# Side-chain preferences of a nanobody interface with a Pseudomonas DUF2591 protein

The target is a DUF2591 domain-containing protein from Pseudomonas, and the binder is a 115-residue nanobody.

Target sequence, possibly a single domain: MMRYQTVELNDLEGWWLDYVIAGEVCEYGTNVSWRPGGYGADLTISVRKGPWKKFSPSTLWADAGPLIEEFRISLKHFDQGGWEASLESGESFTHHFPLIAAMKVLAMSKDKDGFQIQMYS

Starting nanobody: QVQLVESGGGLVQAGGSLRLSCAASGFDIKYRLMAWYRQAPGKEREWVAAIEGDGSTTKYADSVKGRFTISRDNAKNTVYLQMNSLKPEDTAVYYCYVYVGSDYWGQGTQVTVSA

The two are predicted to dock like this:
Amino acid sequence: MMRYQTVELNDLEGWWLDYVIAGEVCEYGTNVSWRPGGYGADLTISVRKGPWKKFSPSTLWADAGPLIEEFRISLKHFDQGGWEASLESGESFTHHFPLIAAMKVLAMSKDKDGFQIQMYS
Amino acid sequence: QVQLVESGGGLVQAGGSLRLSCAASGFDIKYRLMAWYRQAPGKEREWVAAIEGDGSTTKYADSVKGRFTISRDNAKNTVYLQMNSLKPEDTAVYYCYVYVGSDYWGQGTQVTVSA
């Protein structure tokens, strides 16, 4: 039985942020799957029935890099170890971790009052 | 125009409490890392606490953990620093900080803790 939880942008943490990026940002034909793991959940995706692979753009540069390039995300380090991620459309977000800033600004650009996360039941 | 205005400083006895406020204008605090710093006479400005733009994550310098709490009120566009169990070593000018395309600092508010 499918259940959904609505989560606001500022409450997207860990795999919830990656899940939202997979569902809201990745191309048509992307399927997402998750299972319980050591840090909440292990998230995988399959693009157009391709092989399933781990997907963690909020923590892994290899996963984030194609998104940063596609959406032309600018990243700027500022004093005290913070990062600003910004889009050409004017949205920006700051965080101590650059990939979290980047994925948050992508989620922010979807202009939603909340994101639905499918819960396994 | 980005502005930060601190308030709530003052003179307090050791063991007392103060709450500092940082009223922000020109940007929305809910999308920004906000921080408090302090500077005692003759010393370098030091980081005290930060609250991430995602709202739920807070970080503290070791010297203030368990005594200070950073928080925010997005509706008032204001960040707070609740300072409890104050010590003379906490005496400093306290500054609010944000990065929005550039570094921005408030003018500071004096906190003085007497023995």

The site spans target strand residues within K76–E84 and S92–H95, loop residues E13, Q80 and H96, and helical L9, N10 and M108. Numbering is sequential along each chain, rather than by antibody convention. All structures are modelled, and every statement about binding is a prediction from those models, not a measurement. Mutations are in the nanobody, and each variant is compared with its parent, the best design so far.

## 1. Y99D

Y99, in CDR3, lies against the target's K76, F78 and E84. Aspartate here is predicted to weaken binding greatly, and no reliable complex emerges. It probably covers too little surface while bringing negative charge near E84.

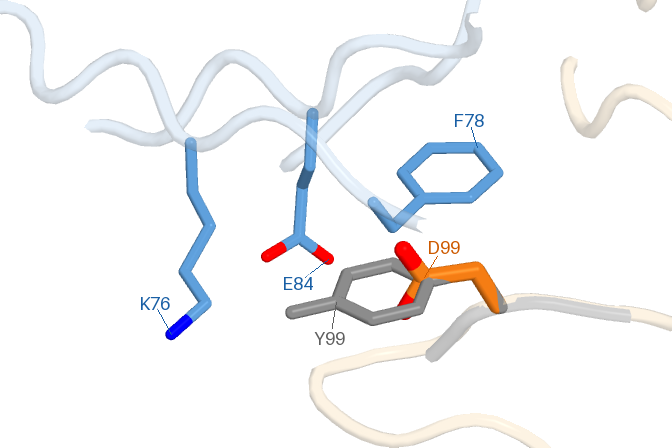
Y99D is overlaid on the parent's pose near K76, F78 and E84, with the old side chain gray, the new one orange and target residues blue. In every panel, a dashed line is a polar contact in that particular model; only those that persist from model to model count as bonds in the text.

## 2. R32F, L33I and Y99F

In CDR1, R32 forms a salt bridge with target E84 and a hydrogen bond with S92, while L33 touches H96 and bonds to T94 through its backbone. Y99 covers K76, F78 and E84. The triple variant scores far below the parent, with no dependable pose. Losing polar groups may matter, but no single mutation can be blamed.

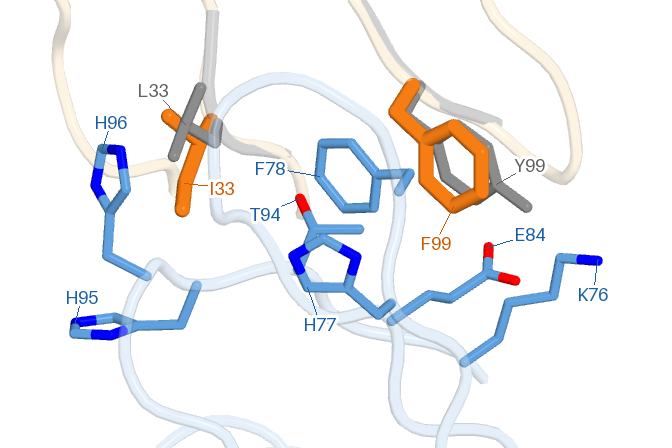
Y99F and L33I are overlaid on the parent's pose near target K76, F78, E84 and T94–H96.

## 3. D54I, S56K and D103H

In CDR2, D54 rests on target N10 near the like-charged E13, to which S56 hydrogen-bonds. D103, in CDR3, has no lasting contact. Computed binding goes down sharply. Without a credible pose, the three effects cannot be separated.

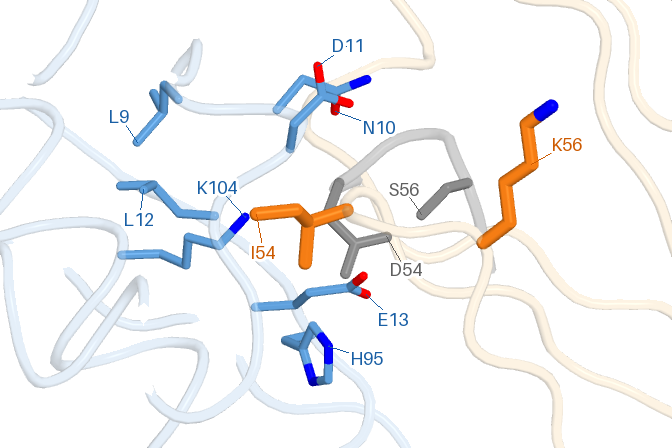
D54I and S56K are shown with target L9–E13, H95 and K104.

## 4. D54S

D54, beside target N10 and E13, now changes alone. The predicted effect is positive, and D54S is carried forward. Serine only grazes N10, E13, F93, H95 and K104, so the gain probably reflects relief of repulsion from E13.

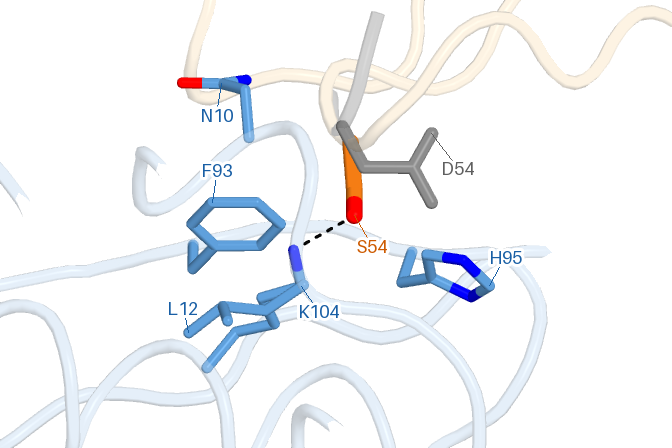
D54S is shown with target N10, L12, F93, H95 and K104.

## 5. L33I

L33 contacts target H96 and makes a backbone hydrogen bond to T94. Isoleucine is predicted to strengthen binding and is retained. It preserves the bond and lies along T94, H95 and H96, suggesting that branching nearer the backbone fits this strand better.

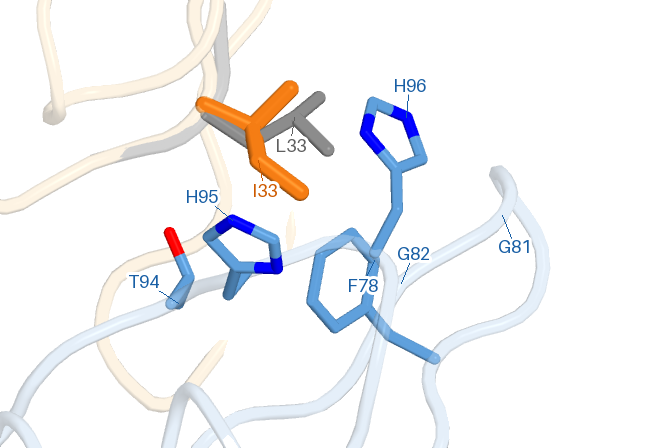
L33I is shown with target F78, G82 and T94–H96.

## 6. Y99N

In this parent, Y99 hydrogen-bonds to target K76 besides contacting it, F78 and E84. Asparagine is predicted to diminish binding severely, leaving the pose uncertain. Since this neutral residue fares like aspartate, short reach seems a likelier explanation than charge alone.

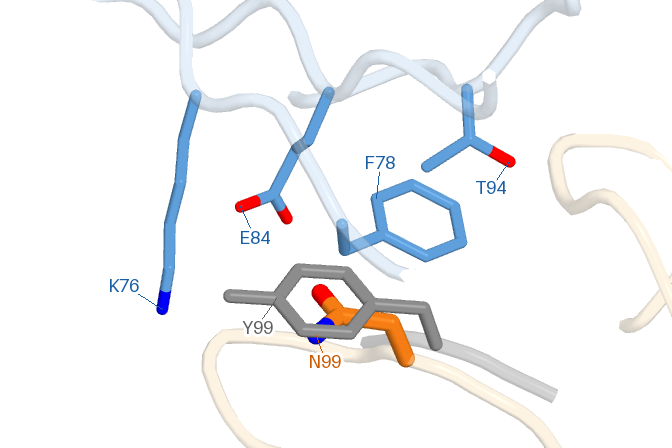
Y99N is shown with target K76, F78, E84 and T94.

## 7. Y31F

Y31, in CDR1, sits against target L9, F93 and M108, and its backbone pairs with that of T94. The predicted effect is strongly negative, with no trustworthy complex. Only a hydroxyl is removed, and the parent's contacts do not explain such sensitivity.

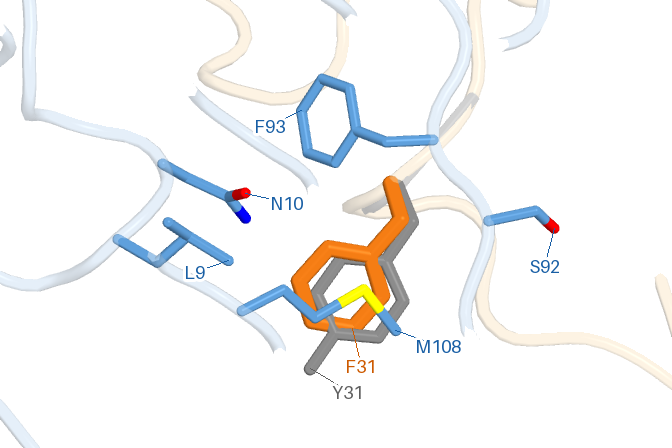
Y31F is overlaid on the parent's pose near target L9, F93 and M108.

## 8. E52N

E52, in CDR2, contacts target H95 and H96 and hydrogen-bonds to the latter. The variant scores far below the parent and cannot be placed with confidence. Shorter and uncharged, asparagine may be unable to reproduce glutamate's bond to the histidine.

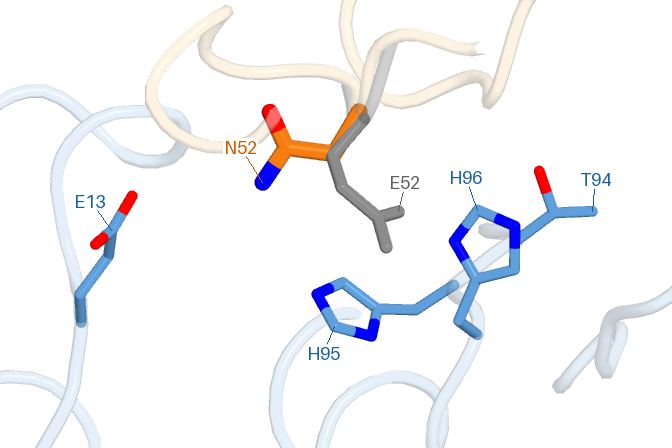
E52N is overlaid on the parent's pose near target E13 and T94–H96.

## 9. G53A

G53, in CDR2, only brushes target N10. With alanine, computed binding goes up, and this becomes the parent. A53 meets F93 and the binder's S54 settles against N10, although Y99 loses its bond to K76. The added methyl probably fills a small gap beside the aromatic ring.

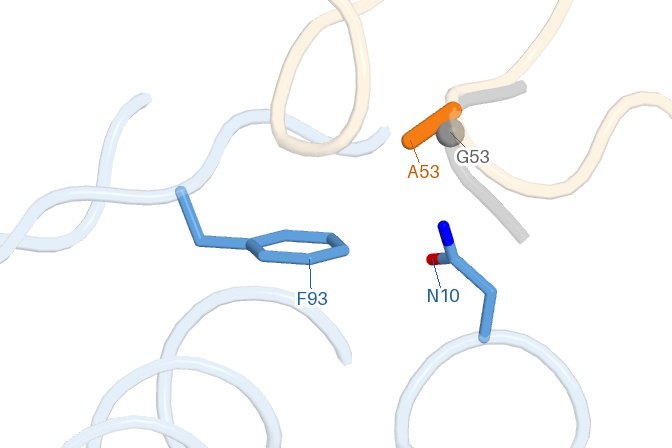
G53A is shown with target N10 and F93.

## 10. Y31H

Y31 still contacts target L9, F93 and M108. Histidine leaves predicted binding essentially unchanged, so tyrosine stays. H31 loses L9 but keeps F93, M108 and the backbone bond to T94. Given the phenylalanine result, a ring with some polarity may suit this position.

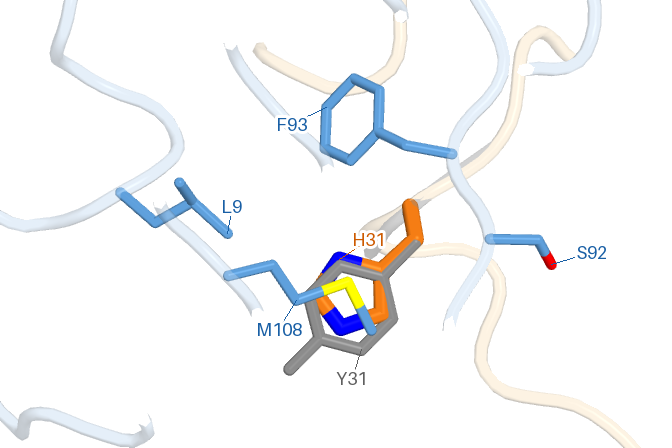
Y31H is shown with target L9, S92, F93 and M108.

## 11. R32M

R32 pairs with target E84 and hydrogen-bonds to S92, including its backbone. Methionine is predicted to weaken binding drastically, and no convincing pose remains. It offers length without charge or side-chain hydrogen-bond donors, which this polar patch apparently needs.

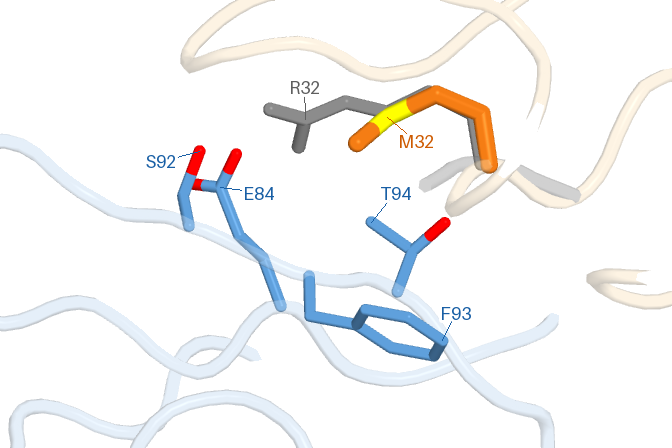
R32M is overlaid on the parent's pose near target E84 and S92–T94.

## 12. Y99R

Y99 spans target K76, F78 and E84. The arginine variant scores about level with the parent and is not adopted. R99 keeps these contacts and forms a salt bridge with E84, but approaches the positive K76, while R32 loses its own bridge. In the framework, Y37 gains a bond to target D79 and W47 reaches Q80, which the binder's Y97 leaves. These exchanges may cancel.

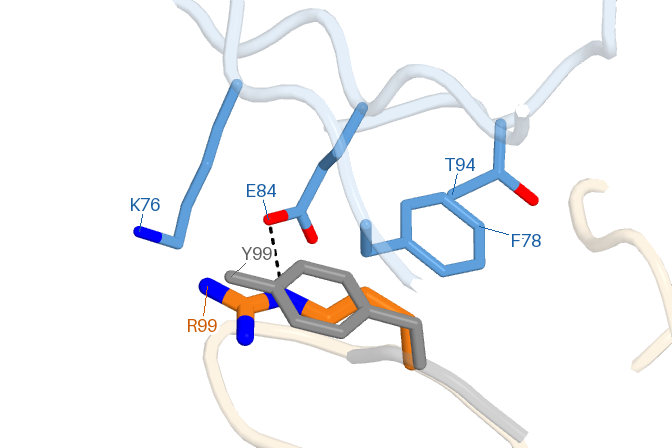
Y99R is shown with target K76, F78, E84 and T94.

## 13. K59N

K59, in CDR2, rests against target H96. Computed binding goes down steeply. N59 makes no persistent contact, and the binder's S54 loses touch with N10. Lysine's length probably helps hold this loop against the target.

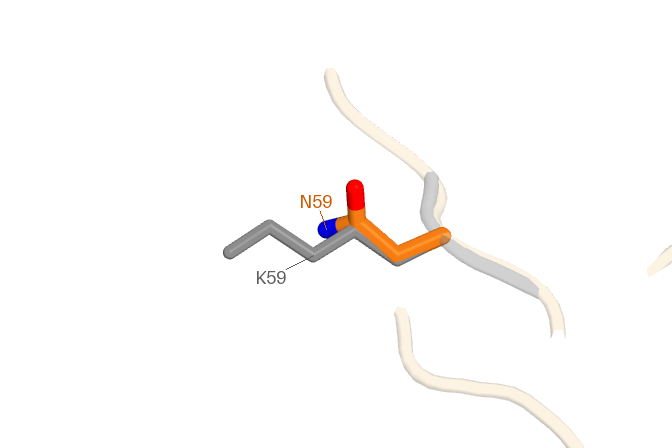
K59N is shown with the old binder overlaid on the new pose and no target residue close enough to draw.

## 14. Y99R, V100N and S102G

In CDR3, Y99 covers target K76, F78 and E84, V100 skims E84, and S102 has no stable contact. Together the mutations are predicted to boost binding, and all are kept.

R99 again takes over the E84 salt bridge from R32 and now also touches T94. The framework and Y97 contacts shift much as in variant 12, and S56 loses its bond to E13. N100 only grazes E84 and S92, and G102 stays clear. Because Y99R alone was neutral, the gain presumably involves one or both neighbours, perhaps through loop shape.

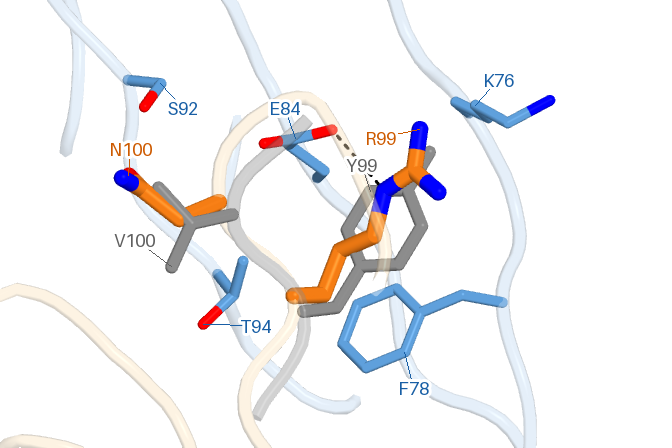
Y99R and V100N are shown with target K76, F78, E84, S92 and T94.

## 15. Y31W, Y97F and G101E

Y31 contacts target L9, F93 and M108. In CDR3, Y97 touches F78 and the G101 backbone bonds to E84. The variant scores below the parent. All three replacements keep these contacts, but R99 no longer rests on K76. Tryptophan's bulk or the added acid near E84 could contribute, though neither is isolated.

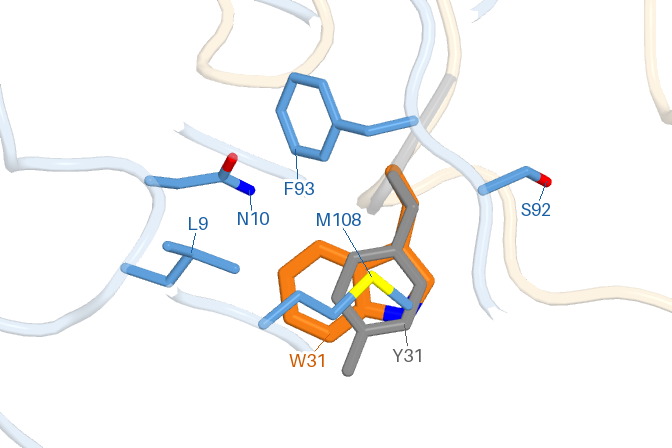
Y31W is shown with target L9, N10, S92, F93 and M108.

## 16. Y31K

Y31, against target L9, F93 and M108, here becomes lysine. This is predicted to diminish binding. K31 retains F93, M108 and the T94 backbone bond but loses L9. Histidine lost L9 without penalty, so the likelier cost is a flexible, charged chain replacing a ring on a hydrophobic patch.

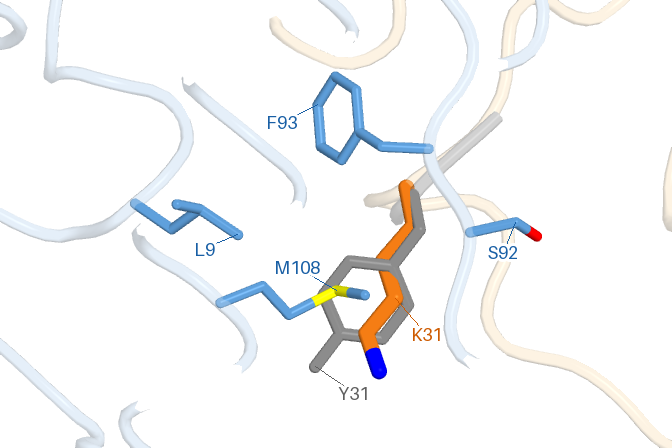
Y31K is shown with target L9, S92, F93 and M108.

## 17. S54Y

S54 lies against target N10. The predicted effect of tyrosine is large and negative. Y54 still touches N10, but the binder's K30 loses its backbone hydrogen bond to that residue, suggesting that the ring crowds this edge of the interface.

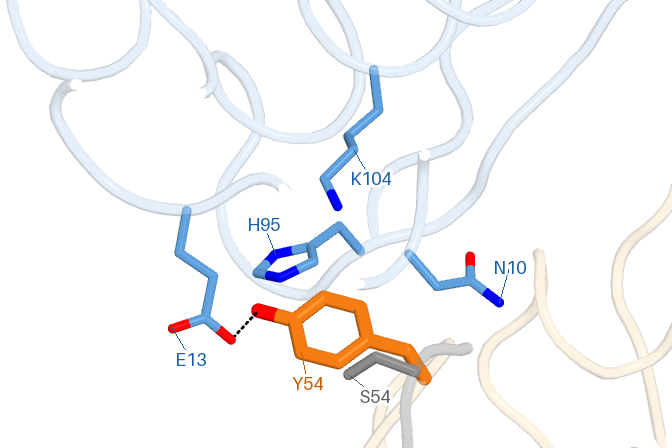
S54Y is shown with target N10, E13, H95 and K104.

## What the predictions favor

Variant 14 is the best overall, carrying L33I, G53A, D54S, Y99R, V100N and S102G. Its modelled interface is confident, and its predicted binding is far stronger than that of the start.

Final nanobody: QVQLVESGGGLVQAGGSLRLSCAASGFDIKYRIMAWYRQAPGKEREWVAAIEASGSTTKYADSVKGRFTISRDNAKNTVYLQMNSLKPEDTAVYYCYVRNGGDYWGQGTQVTVSA

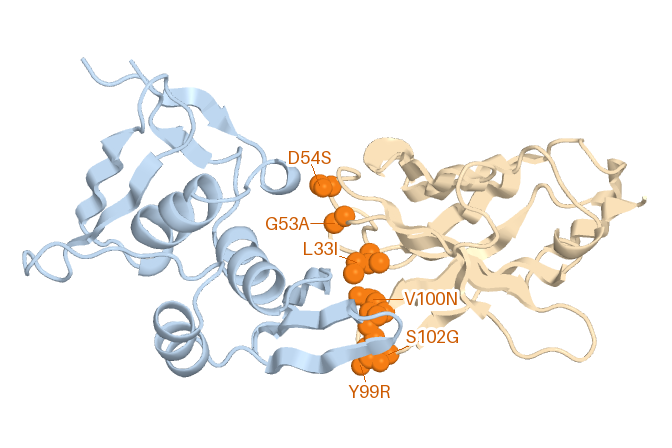
The final complex shows the target in pale blue, the binder in pale orange and the side chains that differ from the start as orange spheres.

Along target S92–H96, the predictions favor arginine at binder position 32, isoleucine at 33, and the long, charged E52 and K59 beside H96. The L9, F93 and M108 patch suits tyrosine or histidine at 31, with alanine at 53 also meeting F93. Near N10 and E13, position 54 does best with small, neutral serine. The K76, F78 and E84 surface calls for a long side chain at 99, either tyrosine or arginine, with arginine scoring best alongside N100 and G102. Backbone bonds from positions 30, 31, 33 and 101 to target N10, T94 and E84 support these contacts.

The models argue against short side chains at 52, 59 and 99, methionine at 32, phenylalanine or lysine at 31, and negative charge or bulk at 54.